The target is a PqqD family protein from unclassified Bacillota.

Target sequence: MMQQLTLEMVIRRKKEISAADLGMEVAMLNEENGMYYALGEVGTRIWQLIENEVSIKTIVEQLLLEYEVEKDECEKDVFAFMDKMVASKLVYISNCI

Starting nanobody, numbered sequentially along the chain: QVQLVESGGGLVQSGDSLRLSCTASGRIDQFIDLGWYRQAPGKRRELVADIVSGLMYEYADSVKGRFTISRDNTKDTVYLQMNSLKPEDTAVYYCNAKDEETKKDYWGKGTQVTVSS

Predicted structure:
Amino acid sequence: MMQQLTLEMVIRRKKEISAADLGMEVAMLNEENGMYYALGEVGTRIWQLIENEVSIKTIVEQLLLEYEVEKDECEKDVFAFMDKMVASKLVYISNCI
Amino acid sequence: QVQLVESGGGLVQSGDSLRLSCTASGRIDQFIDLGWYRQAPGKRRELVADIVSGLMYEYADSVKGRFTISRDNTKDTVYLQMNSLKPEDTAVYYCNAKDEETKKDYWGKGTQVTVSS
Repeated sequence: MMQQLTLEMVIRRKKEISAADLGMEVAMLNEENGMYYALGEVGTRIWQLIENEVSIKTIVEQLLLEYEVEKDECEKDVFAFMDKMVASKLVYISNCI
Repeated sequence: QVQLVESGGGLVQSGDSLRLSCTASGRIDQFIDLGWYRQAPGKRRELVADIVSGLMYEYADSVKGRFTISRDNTKDTVYLQMNSLKPEDTAVYYCNAKDEETKKDYWGKGTQVTVSS
């Protein structure tokens, strides 16, 4: 069972993942699991924010500045997104900095 | 408890299109993960397409460019648009919704899609 994510956890892109920047969208292929991914506008923004290592807290804080969304809803959506990114082996996550 | 009902399956010829619908008995905006799975005879159920909060769309490589998942929250319905169908797409297609907080999965009873050559 995957451990529950926290705001203090740090996200880092996997270098191995092929990503194509299509402007407002990003497409990714993970050859290991045979899955194709497409990110919408907000998902693409999150991908940009994790260009360098960043905490989930920082991601949420930045999205709250850029979008009209409630804090609770933003956190829920970011956690679900990151759970999927980790499960899809697109990113690494850690407690350590 | 949410019930999911699939519709739109049927018998079609290779190259045809079908659109599957999955209507929920409750609001689908409460679910973070919404998806379509399929199971062909003698095979394990496999993920076909998935939506995560509208932020990310996930597709099996075998359906890339041919299938599109979408949702309409006003109708509490999830769709799978299937274009350029092939005989290997023949399967029972299942709608799935996952409550991220409780980790409960909800499944429909499935709809048969059969593609003849």

All structures and binding outcomes here were computed, and none was measured in an experiment.

The first round combined L55A and M56I in the binder's CDR2. L55 had made a backbone hydrogen bond with target G40 and packed on V42, D77 and F81, while M56 lay against target Y37, L39, F81, K84 and M85. The predicted effect on affinity was detrimental, and the starting design remained the parent. No reliable pose emerged. Shortening one hydrophobic side chain and branching its neighbor near the backbone may have spoiled the fit, but their effects could not be separated.

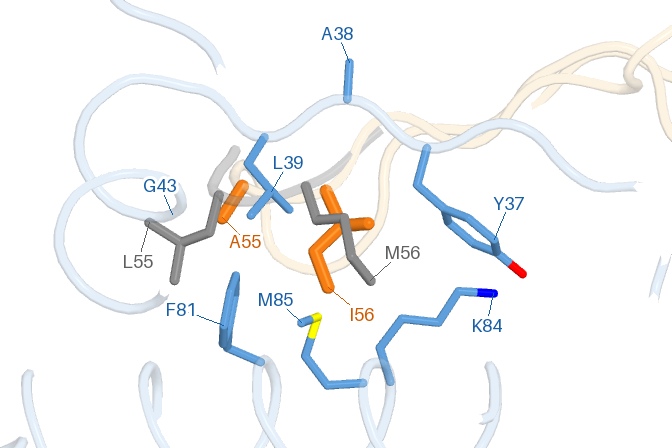
L55A and M56I near target Y37, L39, F81, K84 and M85, with old side chains gray, new ones orange and target residues blue. These views use one predicted model apiece and draw its polar contacts as dashes; the text goes by what most predictions agree on, which may be fewer bonds.

The second round paired G54Y with M56L. Binder G54 had no consistent contact, whereas M56 sat between the target's Y37 strand and F81 helix. The prediction pointed to a gain in affinity, and this variant became the parent. L56 kept methionine's partners, Y54 grazed target G40, and binder L55 gained packing on target G43. Leucine may have filled the site with less flexibility to lose, or replacing glycine may have steadied the loop; neither mutation could be credited alone.

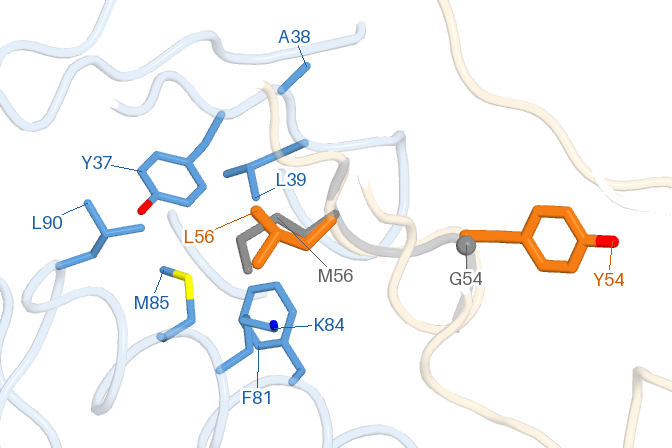
G54Y and M56L, shown with target Y37, L39, F81, K84 and M85.

Next came L56Y with Y59F. Binder L56 occupied the largely hydrophobic site around target F81, and Y59 both packed on target Y36 and hydrogen-bonded to its backbone. The variant was predicted to be a weaker binder than the parent and was set aside. F59 preserved both interactions. Y56 gained a hydrogen bond to target S88 but left L39, and binder E58 lost its hydrogen bond to target Y37 and its salt bridge with K84. Crowding by the new ring was a plausible cause, although Y59F could have contributed.

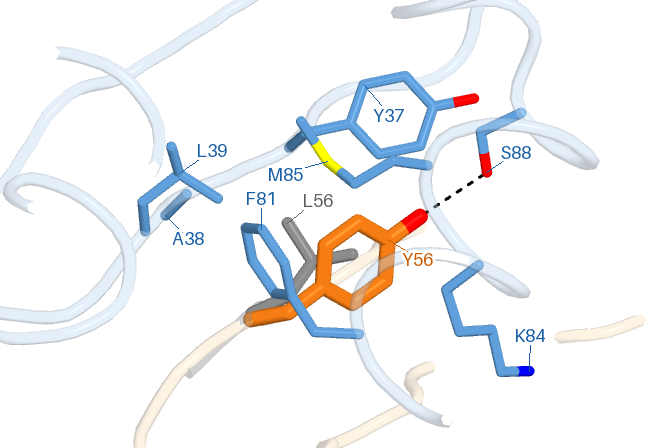
L56Y among target Y37, L39, F81, K84, M85 and S88.

In CDR3, E101D shortened an acidic side chain that only brushed target K76. The change left modelled affinity essentially unaltered, and the parent was kept. D101 brushed the same lysine, which suggested a peripheral position. Binder Y59 also lost its packing on target Y36, without evident cost.

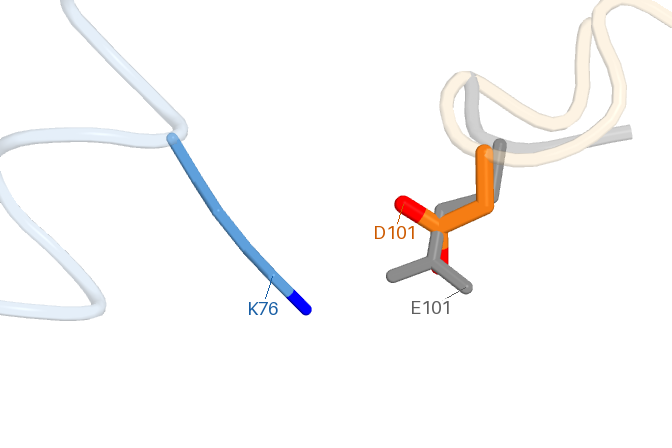
E101D beside target K76.

The fifth round introduced V52I and E58R. Binder V52 had rested on target A80 and K84. E58 had packed on target M35 and Y37, hydrogen-bonded to Y37 and formed a salt bridge with K84. With both mutations in place, predicted binding was far weaker than for the parent, and neither was kept. The complex could not be modelled with confidence. Charge reversal beside a lysine was the obvious suspect, though the added bulk at 52 was also a candidate.

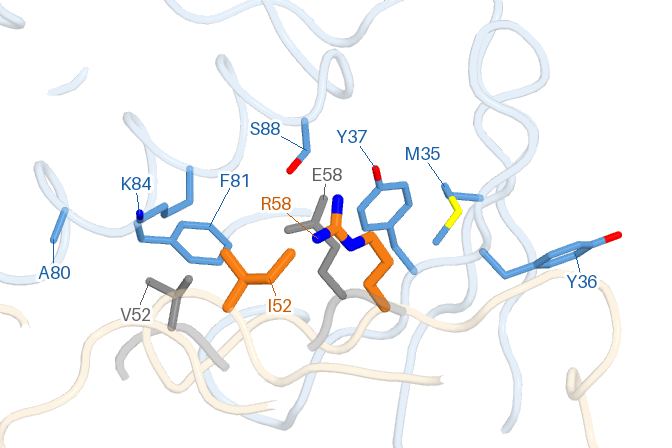
V52I and E58R with target M35, Y37, A80, F81 and K84.

E58R was then made alone, replacing the glutamate that linked target Y37 and K84. Its computed effect on affinity was strongly detrimental, so the parent stood. Again there was no dependable pose. The mutation was thus sufficient for a large loss, probably because it put a long cation where K84 had found a counter-charge. Whether V52I was harmful remained open.

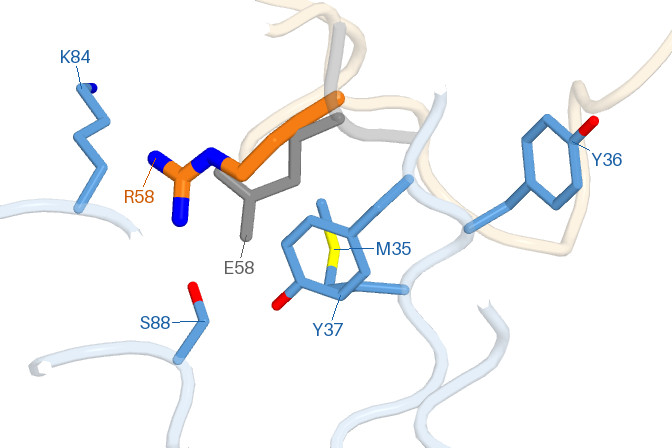
E58R near target M35, Y37 and K84.

In CDR1, D33E lengthened a side chain that, in the parent, formed a salt bridge with target K84. The prediction indicated improved affinity, and the variant became the new parent. E33 made the same salt bridge, so the contacts alone did not explain the gain. The extra methylene may have let the carboxylate reach the lysine with less strain.

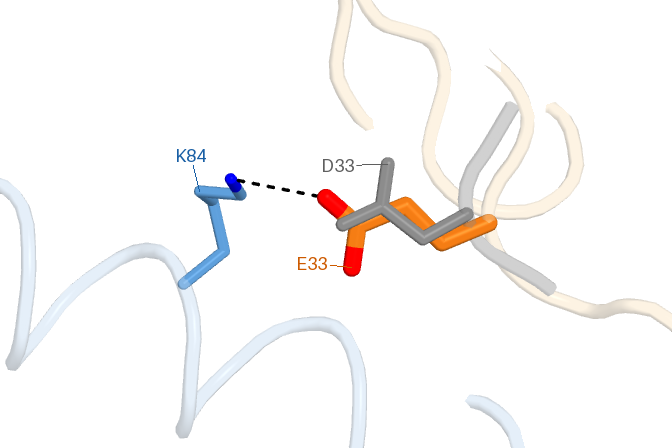
D33E beside target K84.

L55K placed a charge on the binder residue that bonded to the backbone of target G40 and packed on V42, G43, D77 and F81. Set against the parent, it was a weaker binder in the prediction and was dropped. K55 kept the backbone bond and most of the packing, reached target I46, and formed a salt bridge with D77. That ion pair presumably did not repay the cost of stripping water from a charge in mostly nonpolar surroundings.

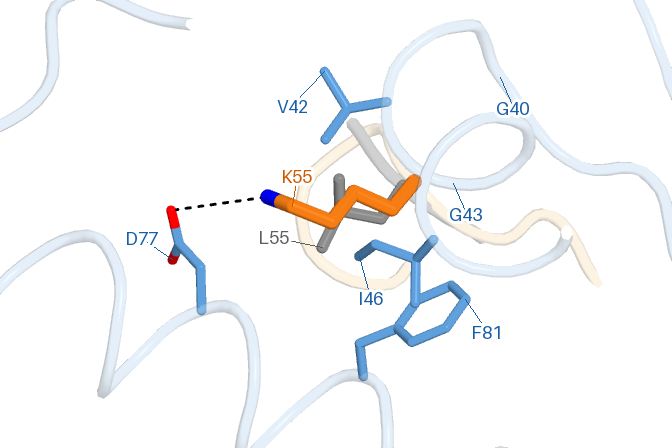
L55K among target G40, V42, G43, I46, D77 and F81.

The ninth round tested L56F, at a leucine then packed on target Y37, F81, K84 and M85. The change decreased predicted affinity, and leucine was retained. F56 added contacts with target L39 and L90, but binder E58 lost its hydrogen bond to target Y37. Both aromatic replacements at 56 had now coincided with loss of that bond, suggesting that a ring here disturbed the neighboring polar interactions.

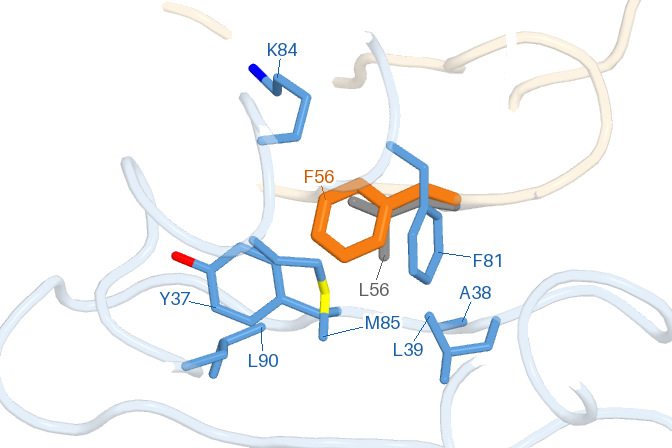
L56F with target Y37, L39, F81, K84, M85 and L90.

Y57I replaced a binder tyrosine that packed on target A38 and hydrogen-bonded to its backbone. With isoleucine in place, modelled binding was much weaker than for the parent, which was kept. The backbone bond survived, but the packing disappeared. Isoleucine generally suits a strand, so the loss more likely reflected the missing ring, whose broad face could cover the small alanine.

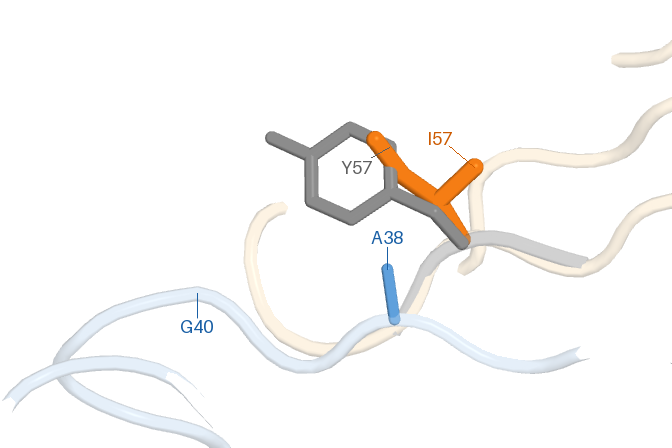
Y57I near target A38 and G40.

Y59D altered the binder residue paired with target Y36 through both backbone and side chain. The expected effect on affinity was severely detrimental, and the mutation was discarded. The model found no convincing placement for the binder. Aspartate offers little surface to an aromatic neighbor and is a poor strand former, so it may have undermined both packing and backbone pairing.

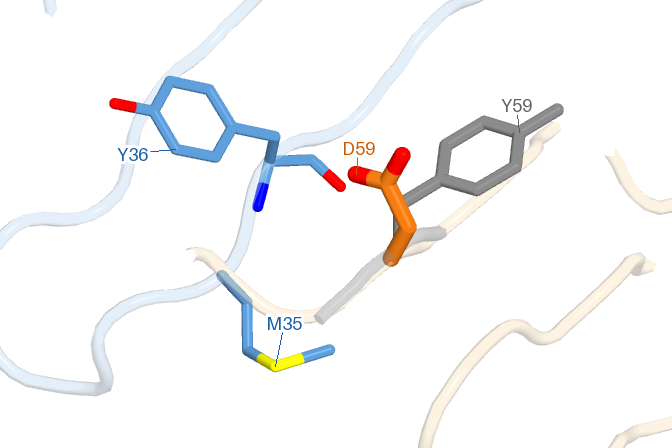
Y59D next to target M35 and Y36.

E58D kept the charge but shortened the binder side chain that touched target M35, Y37 and K84. The prediction signalled a loss of affinity, and glutamate stayed. D58 held the salt bridge with K84 and still packed on Y37, but lost the hydrogen bond to Y37 and the contact with M35. Charge apparently supplied only part of what this position needed, and reach mattered too.

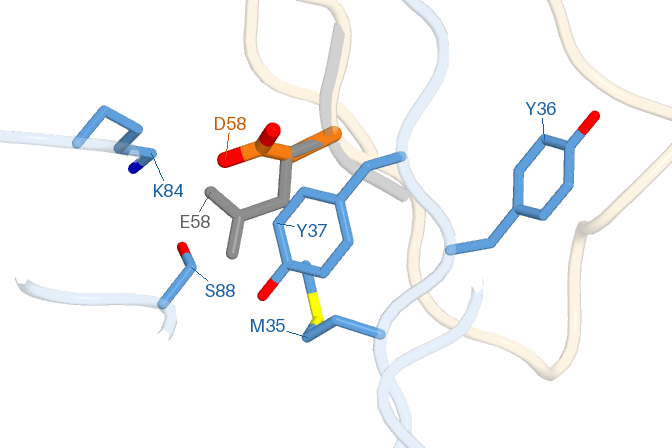
E58D with target M35, Y37 and K84.

L55P replaced the binder leucine whose backbone bonded to target G40 and whose side chain lay on V42, G43, D77 and F81. The variant was computed to be a far weaker binder than the parent and was not kept. No well-defined pose remained. Proline lacks an amide hydrogen and restricts the backbone, so it could have distorted the approach to G40 while also giving up leucine's reach.

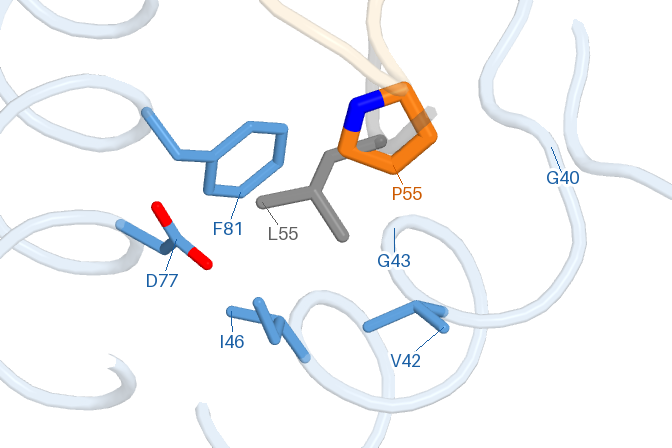
L55P near target G40, V42, G43, D77 and F81.

L55F put an aromatic ring at the same site, where leucine lay against target V42 and F81. The change lowered predicted affinity, leaving the parent in place. F55 kept the G40 backbone bond and gained target I46 and V78 while losing G43, and binder S53 gained packing on target D77. The longer list of contacts did not explain the loss; the rigid ring may simply have matched the site's shape less well.

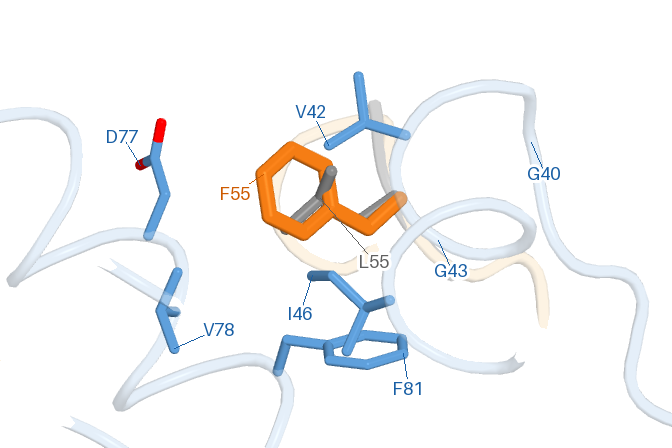
L55F among target G40, V42, I46, D77, V78 and F81.

In CDR1, I32V trimmed a side chain resting on target K76 and A80. With valine in place, predicted binding was about the same as for the parent, and the mutation was not carried forward. V32 touched both residues, so the extra carbon of isoleucine appeared to contribute little.

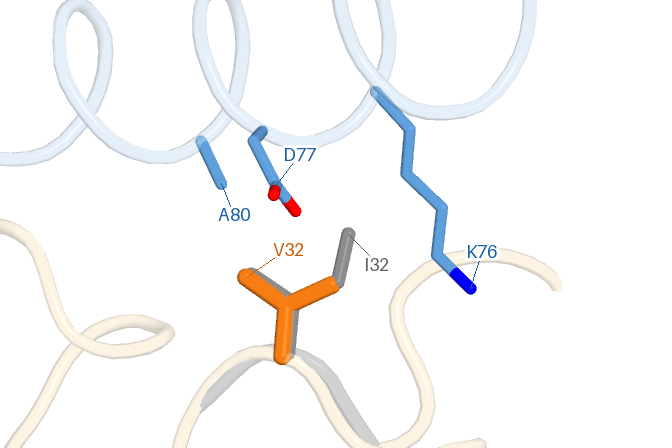
I32V near target K76, D77 and A80.

The sixteenth round combined S53N and Y59R. Binder S53 had hydrogen-bonded to target D77, and Y59 had paired with and packed on target Y36. The modelled effect on affinity was highly unfavorable, and the parent was unchanged. N53 kept the bond to D77, and R59 kept the backbone bond to Y36 but lost the packing. Binder K103 gained a salt bridge with target D83. Loss of the aromatic contact was a likely cause, consistent with Y59D, although S53N was not tested separately.

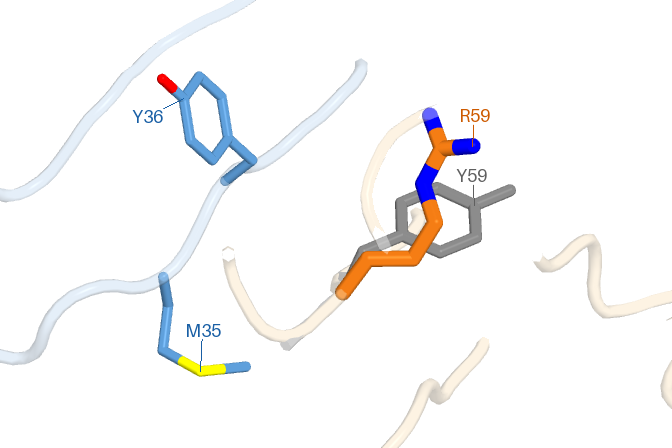
Y59R beside target M35 and Y36.

E58W exchanged the binder's acidic partner for target Y37 and K84 for a large, neutral ring system. The prediction showed a steep loss of affinity, and the variant was set aside. W58 packed on target M35, Y37 and K84 but made neither the hydrogen bond nor the salt bridge. Binder D61 also lost its backbone bond to target G34. Bulk seemed unable to substitute for the carboxylate and may have pried that end of the pairing apart.

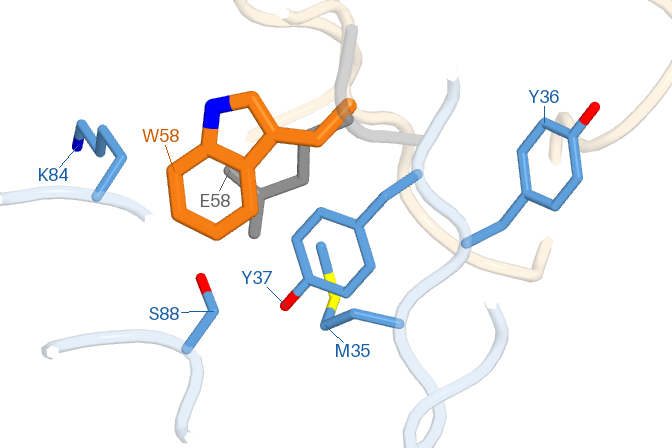
E58W with target M35, Y37 and K84.

S53L removed the hydroxyl from a binder residue that hydrogen-bonded to target D77. Set against the parent, the variant was a stronger binder in the prediction and took its place. L53 packed on D77 instead, while binder V52 lost contact with target A80 and binder L55 with target D77. The contacts did not clearly account for the gain. An exposed hydrogen bond competes with water and may have been worth less than leucine's added surface.

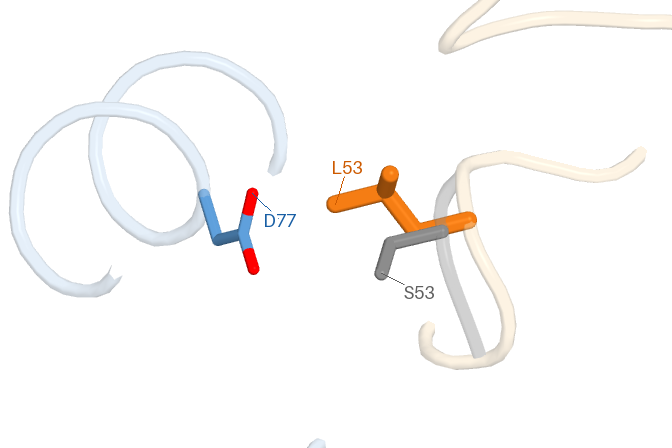
S53L beside target D77.

This was the best design overall, carrying D33E, S53L, G54Y and M56L. It was predicted to bind far better than the starting nanobody, with moderate confidence in the modelled interface.

Final sequence: QVQLVESGGGLVQSGDSLRLSCTASGRIDQFIELGWYRQAPGKRRELVADIVLYLLYEYADSVKGRFTISRDNTKDTVYLQMNSLKPEDTAVYYCNAKDEETKKDYWGKGTQVTVSS

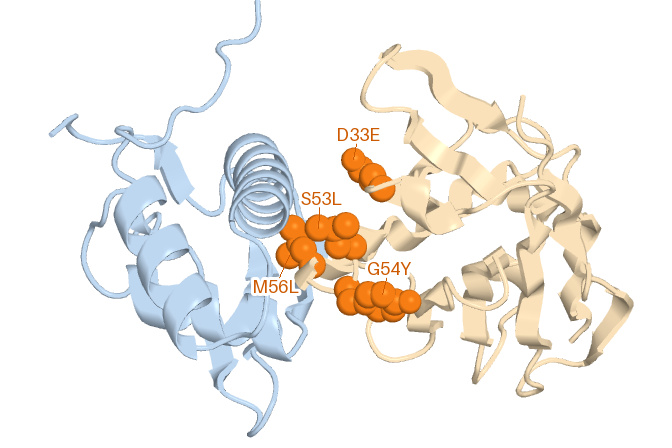
The whole final complex, with the target pale blue, the binder pale orange and side chains that differ from the start as orange spheres.

The predictions favored a binder whose CDR2 ran along the target's exposed strand, with backbone bonds from binder positions 55, 57 and 59 to target G40, A38 and Y36. Tyrosines at 57 and 59 added packing along that strand. Leucines at 55 and 56 best suited the hydrophobic surface around target F81, and leucine was preferred to serine at 53. Target K84 was met by the binder's acidic E33, D50 and E58, with glutamate favored over aspartate at 33 and 58. Binder positions 32 and 101 tolerated conservative shortening.

The predictions disfavored proline, lysine or phenylalanine at binder position 55, aromatic rings at 56, nonaromatic replacements at 57 and 59, and every alternative tried for E58. Extra contacts or a new salt bridge did not by themselves improve predicted binding, which appeared to depend on side chains that fitted their sites while leaving the backbone pairing and the interactions with target Y37 and K84 intact.